# Side-chain replacements in a nanobody against UPF0235 protein DVB33_08995

The surface covered by this nanobody takes in the target's C-terminal helix and tail, part of another helix and a nearby strand, with acidic residues scattered around hydrophobic ones. The target is UPF0235 protein DVB33_08995 from a Verrucomicrobiota bacterium. All structures and binding effects described here come from computation rather than experiment.

Target sequence: MHDRKNHPSNDSSNGVTRPSLPPPAFITTQADGVTLAIKLQPRASKNEIGESLGCQLRVKVTAAPVDSAANEALLHLLAETLDHPRSKMELIRGHTARQKIVKIYGITAAAIAQRLVGE

Starting nanobody: QVQLVESGGGLVQAEGSLRLSCLVSGDDFGLFKAGWYRQAPGKQREFVARINIIGEITYADSVRGRFTISKDNSKKTLYLQMGSLQPEDTAVYYCRLQNKKSYWGQGTQVTVSS

Backbone model:
């Protein structure tokens, strides 16, 4: 929680408000939240969010692909990245597969896109 | 706690090239949006280039085609390869990491002589 004095406090660009772009293809809006289409890359050197790959978001985890630890690492990583409670996230498809669907309650597609893609 | 250290700035002749690096300490480098900004004397800090969390890259129009941003997550380093440099590119260049908060480096001076 230590900030350096040498950066300016107003860092927004001076621009005109623009129409919002559509959410990335890996996000699908639901009535009570969103789903994310995930392509898991197991046995990586560290847990990290990867790139958009077609209609899926690549996510790297260190755990083995069939291990419940990989699923928990995925959900934990998403919670940290999105600053959203882990308790609002569940894996709804792909418990033992690399292609997974994660449901996230109480958040909009726009909010997720802002965190991952936006300014 | 995140610390950013820029390097690679200096004096270069017009049409020359420089490569800036931003070494990041701390955890979870890959969970940040990462980018470069610059501030010329008497001007506001302006956006140069950014890589978002999913790896999509955006450039300011003034640098598109001349600058290339990249990162190496294993080395926790953000790069800016600057080519075809012009005097108007003279500025202090800052790296920025952003998740919930913004973290800034102290800057590295780039001076392009005509």

Numbering is sequential along each chain, without an antibody scheme. Every replacement is in the binder, and each step modifies the parent, meaning the best design so far.

## Step 1: K100Y

In the K100Y variant, the binder's predicted hold on the target is much weaker. K100 in CDR3 packs against target D83 and forms a salt bridge with it. The variant cannot be placed reliably, but a neutral aromatic ring is plausibly a poor partner for this acidic loop.

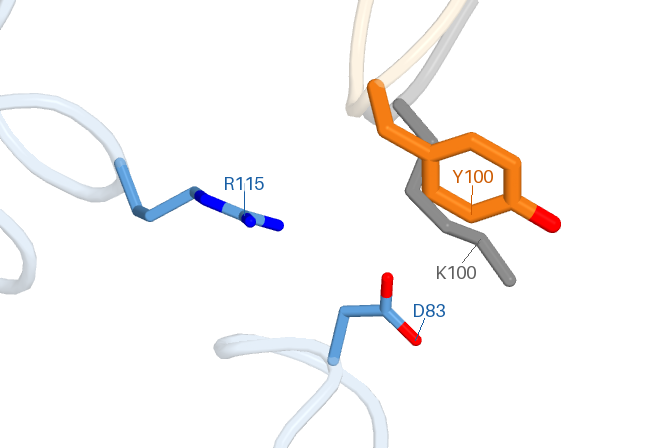
K100Y beside target D83 and R115, with the old side chain gray, the new one orange and target residues blue. Here and below, any dashes link polar atoms that lie close in one sampled model; only those that persist from model to model count as bonds in the text.

## Step 2: K33L and R50L

Here K33L and R50L are examined. Predicted binding is diminished, and the pose becomes uncertain. K33 in CDR1 hydrogen-bonds to the backbone of target Q114 and G118 and rests on R115, while R50 in CDR2 forms a salt bridge with target E119. Leucine can make neither polar interaction, though the two effects cannot be separated.

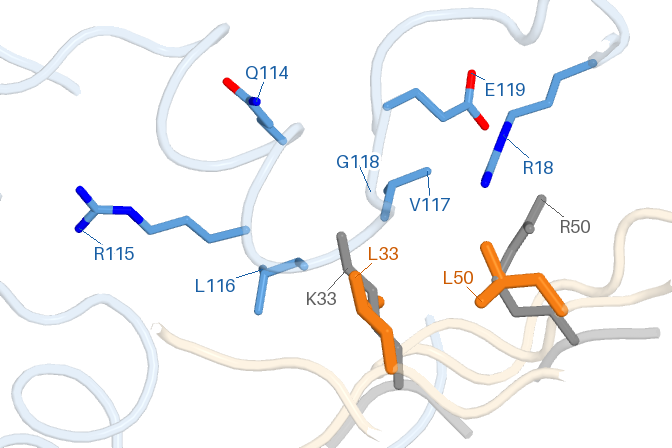
K33L and R50L near target Q114 through E119.

## Step 3: K33I, I54L and K100P

Compared with the parent, the binder carrying K33I, I54L and K100P shows a large loss of predicted affinity, with no dependable pose. The lysines that engage the target's C-terminal backbone and D83 both disappear, and the CDR2 side chain touching target V117 changes shape. Proline may also constrain CDR3.

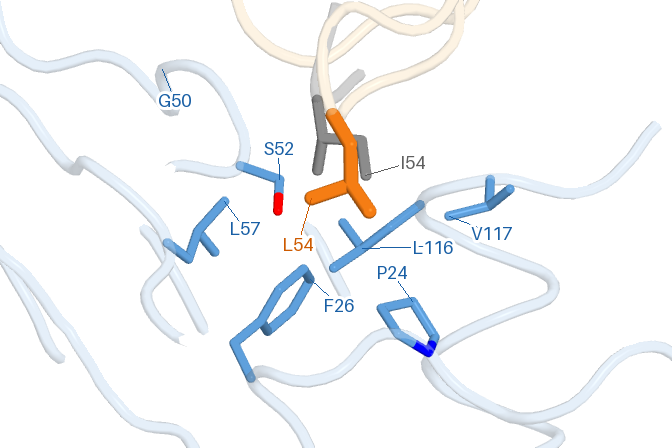
I54L near target F26, L57, L116 and V117, with the variant overlaid on the parent's pose.

## Step 4: E56L

E56L amounts to a major downgrade in predicted binding and leaves the binder's placement unresolved. E56 in CDR2 only grazes target V117, so its contacts do not explain the result.

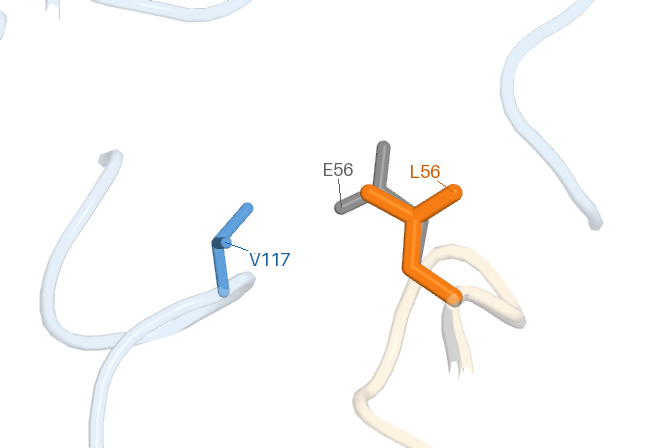
E56L beside target V117, with the variant overlaid on the parent's pose.

## Step 5: R50D and I54K

With R50D and I54K, the binder's modelled hold is far weaker. R50D puts an acid where arginine pairs with target E119, and I54K puts a charge where isoleucine packs on target V117. Either could be unfavorable, but no reliable complex emerges to distinguish them.

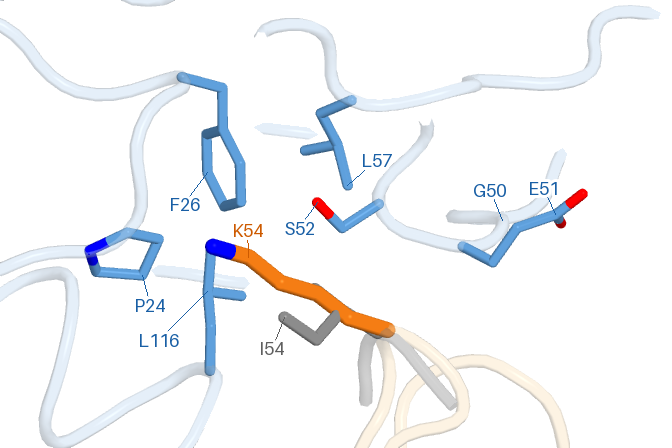
I54K near target F26, L57 and L116, with the variant overlaid on the parent's pose.

## Step 6: L31N and I54E

This step examines L31N and I54E. Computed binding falls sharply, and the binder's position is in doubt. L31 in CDR1 lies against target helix residues L77 and T81, and I54 against target V117. Both become polar, which probably costs hydrophobic packing at one or both sites.

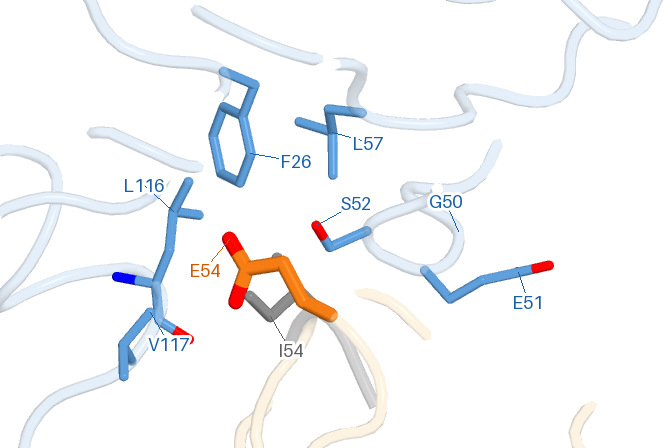
I54E near target F26, L57, L116 and V117, with the variant overlaid on the parent's pose.

## Step 7: K33L, N52L and S102G

Relative to the parent, the binder carrying K33L, N52L and S102G loses much of its predicted affinity and has no settled pose. K33 gives up its hydrogen-bonding amine, and N52, which packs on target V117 from CDR2, gives up its amide. S102 in CDR3 has no persistent target contact. The individual contributions are unknown.

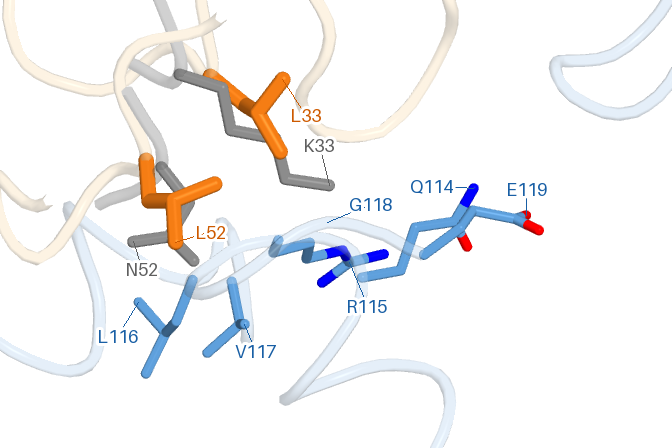
K33L and N52L near target Q114 through E119.

## Step 8: D28Y, R96G and S102P

Together, D28Y, R96G and S102P count as a downgrade in predicted binding, with an uncertain pose. D28 in CDR1 lies near the like-charged target E80, so removing its charge might seem helpful. R96 and S102 make no steady target contact, but glycine and proline could disturb the shape of CDR3.

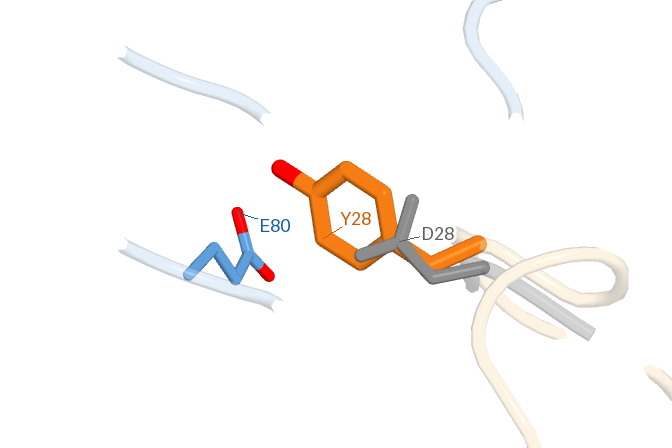
D28Y beside target E80.

## Step 9: F29W, R96I and K100R

In the variant with F29W, R96I and K100R, the predicted hold is weaker and the placement unreliable. Arginine preserves the charge facing target D83, while neither F29 in CDR1 nor R96 consistently touches the target. The contacts offer no clear explanation.

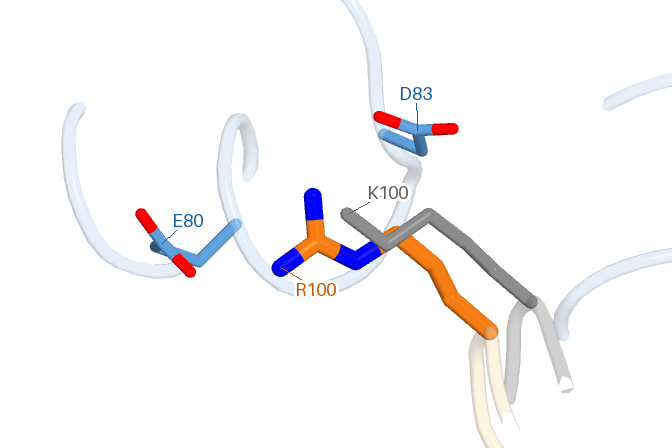
K100R near target E80 and D83.

## Step 10: F29G and R50L

Here F29G is examined with R50L. Predicted binding is greatly diminished, and no trustworthy pose results. R50L again removes the partner of target E119. F29 has no steady contact to lose, although its ring may support CDR1 from within.

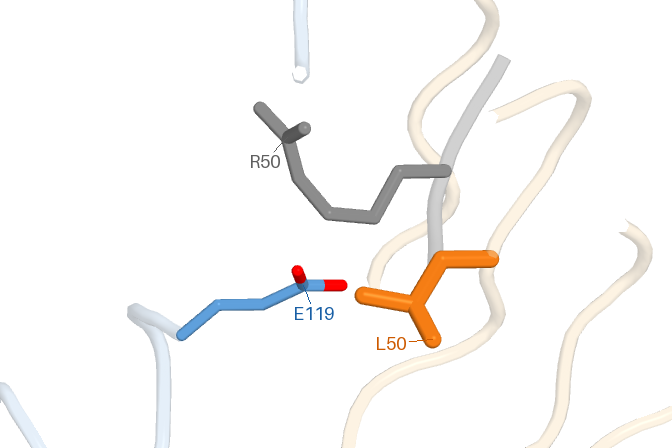
R50L beside target E119.

## Step 11: I53P and S102D

Against the parent, the binder carrying I53P and S102D shows a steep drop in computed affinity, with its pose unresolved. I53 in CDR2 packs on target I49, T81 and L116, and its backbone hydrogen-bonds to that of L116. Proline lacks an amide hydrogen and restricts the backbone, making it a likelier cause than the change at the non-contacting S102.

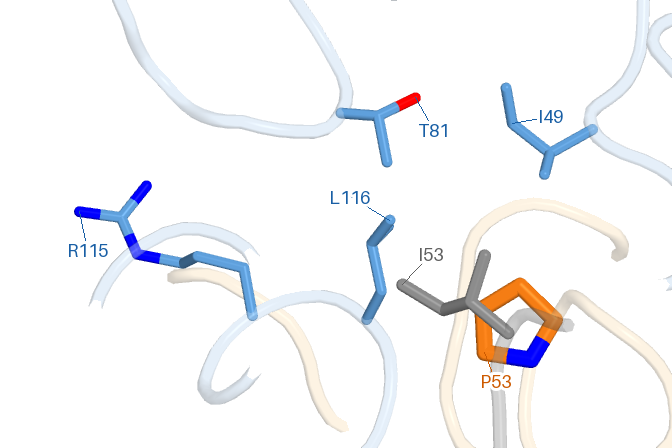
I53P near target I49, T81, R115 and L116, with the variant overlaid on the parent's pose.

## Step 12: K33Q

K33Q is a large downgrade in predicted binding, and the variant cannot be positioned with confidence. Glutamine can donate hydrogen bonds but is shorter than lysine and uncharged. In this parent, it apparently cannot substitute for the amine that meets the backbone of target Q114 and G118.

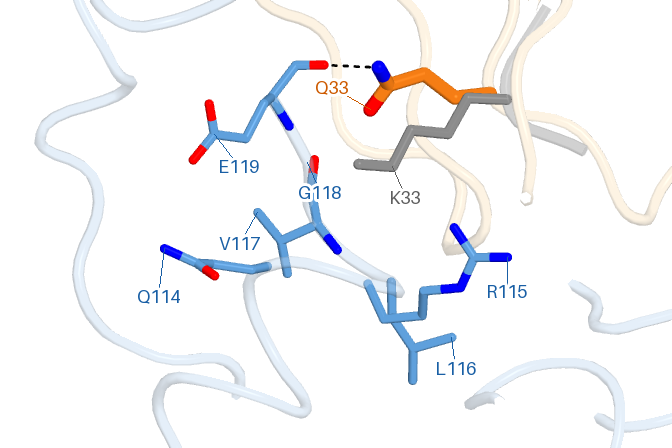
K33Q near target Q114 through E119.

## Step 13: R50N and N52I

With R50N and N52I, the binder's expected hold is much weaker and its pose doubtful. Asparagine lacks the reach and charge of R50 toward target E119, while isoleucine introduces a branched side chain against target V117. Either change may be responsible.

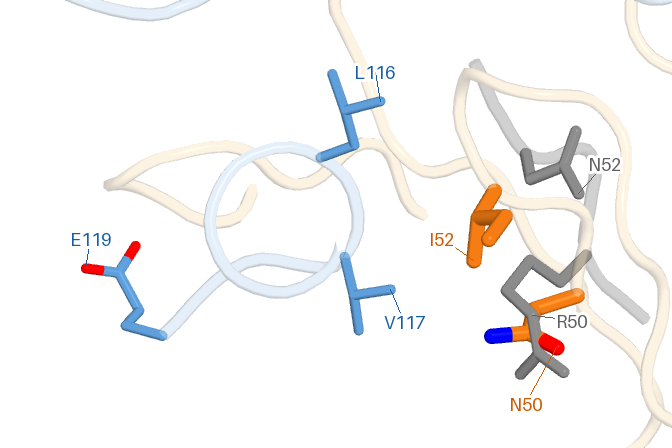
R50N and N52I near target L116, V117 and E119.

## Step 14: N99G

Here N99G is examined. Predicted binding is enhanced, and the variant becomes the parent. N99 in CDR3 has no steady target contact, and G99 only brushes target R115. So light a touch hardly explains the gain, which may instead reflect glycine's greater backbone freedom.

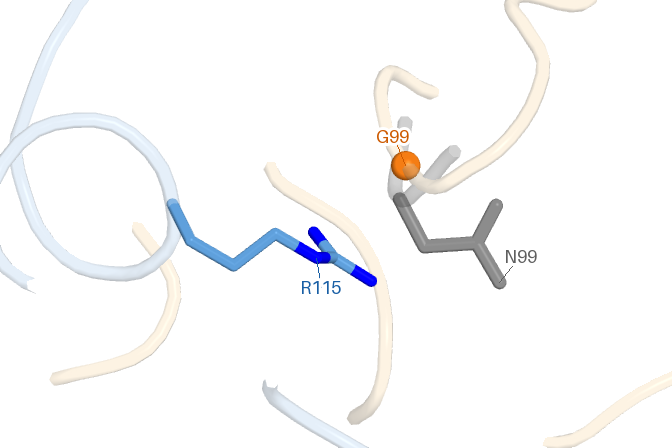
N99G beside target R115.

## Step 15: R50K and G55K

Compared with the parent, the binder carrying R50K and G55K shows a large gain in predicted affinity, and both replacements are carried forward. The pose shifts. K50 gives up arginine's salt bridge and only skims target V117, G118 and E119. In CDR2, where G55 had no steady contact, K55 hydrogen-bonds to the backbone of target I49 and packs on E51. Binder I54 also gains packing on target F26.

A long, basic side chain suits this acidic strand and plausibly provides a new anchor, although neither replacement is tested alone.

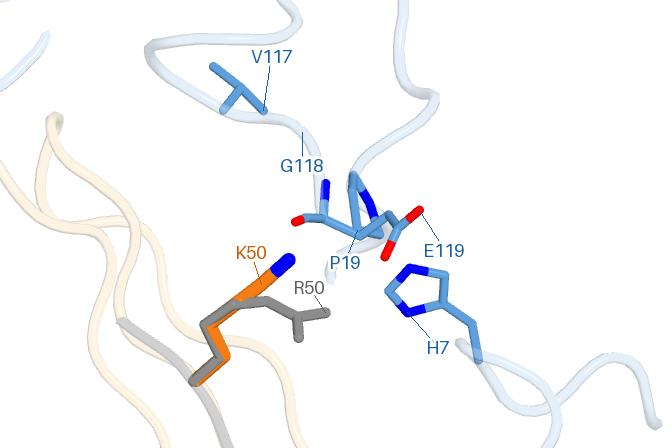
R50K near target V117, G118 and E119, with the old binder overlaid on the new pose.

## Step 16: K33I, I53V and S102D

The combination of K33I, I53V and S102D is an upgrade in predicted binding and becomes the parent. The pose shifts again. I33 trades lysine's hydrogen bonds to target Q114 and G118 for packing on L116 and V117. The smaller V53 loses target T81 and R115 but keeps I49, L116 and the backbone hydrogen bond. D102, like the serine, makes no steady contact. Elsewhere, K55 gains packing on target G50, L31 loosens from target T81, and K100 loses its salt bridge to target D83.

K33I and S102D both appeared in poorer variants earlier. Their effects may depend on the accompanying replacements, and a hydrophobic residue at 33 may suit the shifted pose.

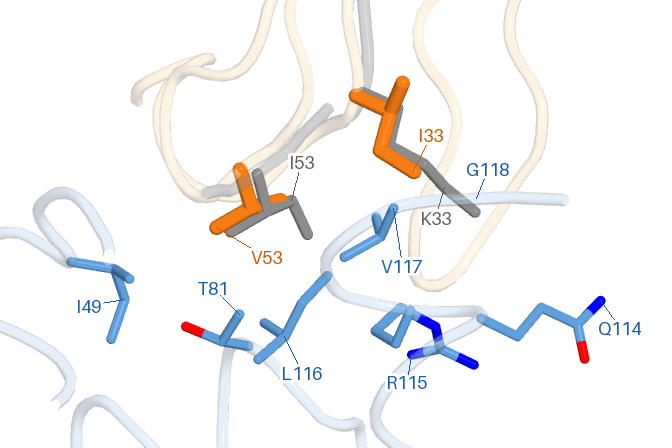
K33I and I53V near target I49, T81 and Q114 through G118.

## Step 17: D28E and R96K

In the variant with D28E and R96K, the predicted hold is essentially unchanged, so the parent stays. D28 by now forms a salt bridge with target K46, whereas the longer E28 sits near the like-charged target E80. Neither residue at 96 contacts the target steadily. The apparently poorer charge pairing has little net effect, suggesting that this bridge is dispensable.

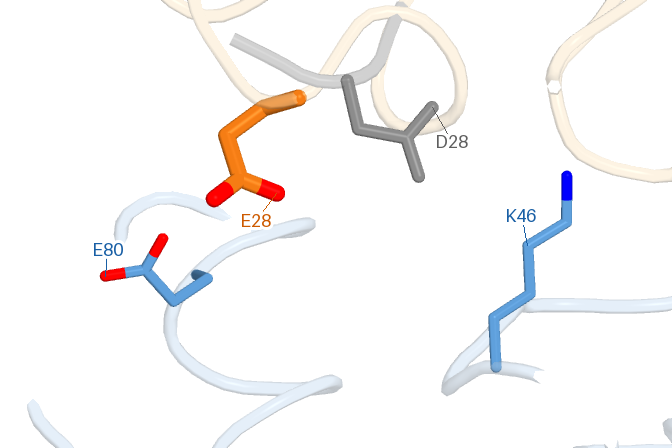
D28E near target K46 and E80.

## Step 18: L31K and K55H

This step examines L31K and K55H. Predicted binding is greatly diminished, and the pose becomes uncertain. L31 now only grazes target L77, E80 and T81. K55, however, forms a salt bridge with target E48, hydrogen-bonds to the I49 backbone and packs on G50 and E51. Histidine, shorter and mostly neutral, probably cannot reproduce this, though L31K may also contribute.

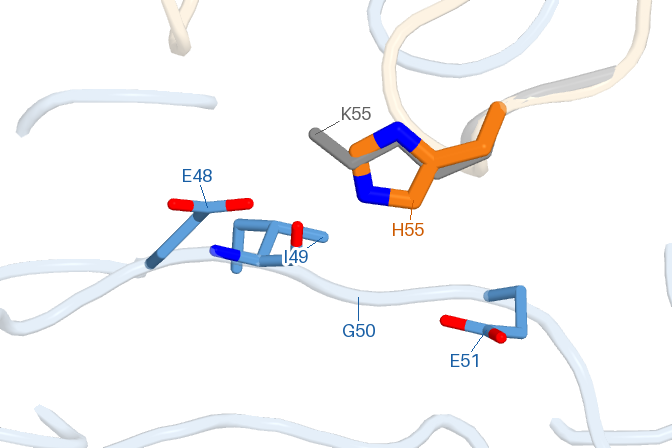
K55H near target E48 through E51, with the variant overlaid on the parent's pose.

## Step 19: I54L

Relative to the parent, the binder carrying I54L shows about the same predicted affinity, and the replacement is not kept. I54 packs on target F26, L57, L116 and V117, of which leucine retains F26 and L116. Neighboring K55 also loses its salt bridge to target E48 and its packing on G50. The patch appears to tolerate either aliphatic shape.

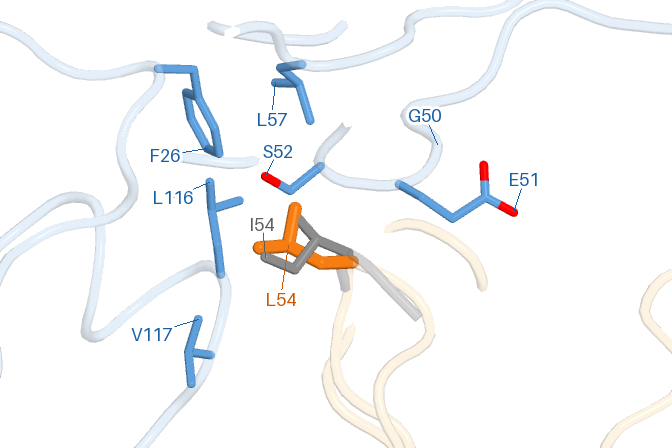
I54L near target F26, L57, L116 and V117.

## The resulting design

The best design is that of step 16, carrying K33I, R50K, I53V, G55K, N99G and S102D. Its predicted binding is far better than that of the starting nanobody, and its interface is modelled with confidence.

Final nanobody: QVQLVESGGGLVQAEGSLRLSCLVSGDDFGLFIAGWYRQAPGKQREFVAKINVIKEITYADSVRGRFTISKDNSKKTLYLQMGSLQPEDTAVYYCRLQGKKDYWGQGTQVTVSS

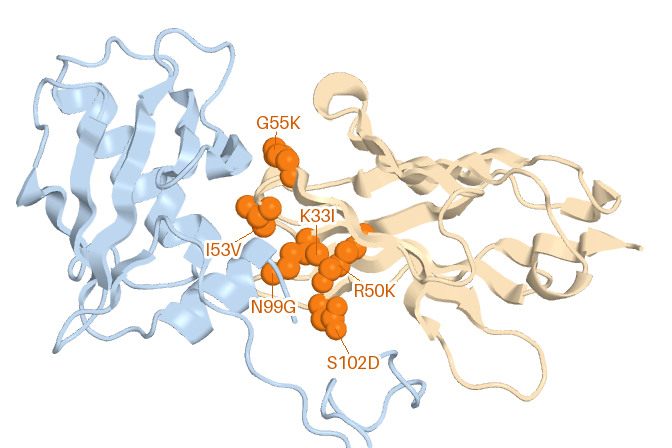
The final complex, with the target pale blue, the binder pale orange and side chains that differ from the start as orange spheres.

## What the target wants from a binder

The predictions favor an interface carried mainly by CDR2 and centered on target L116 and V117. Binder I33, N52 and I54 pack on both, and I54 extends to target F26 and L57. Position 53 suits a branched aliphatic residue that touches target I49 and keeps the backbone hydrogen bond to L116. Position 54 accepts isoleucine or leucine, while isoleucine at 33 is favored only alongside the later changes.

Around this core, the predictions favor lysine at 55 against the target's acidic E48–E51 strand, at 50 for a hydrogen bond to the target V117 backbone, and at 100 beside target D83. Glycine is preferred to asparagine at 99. Individual salt bridges appear negotiable, since several are lost in variants that hold level or improve.

The clearest replacements to avoid, each tested alone on the starting design, are K100Y, K33Q and E56L. Proline at 53, a charge at 54, histidine at 55 and a neutral or acidic residue at 50 are also disfavored, though the evidence for these comes only from combined replacements.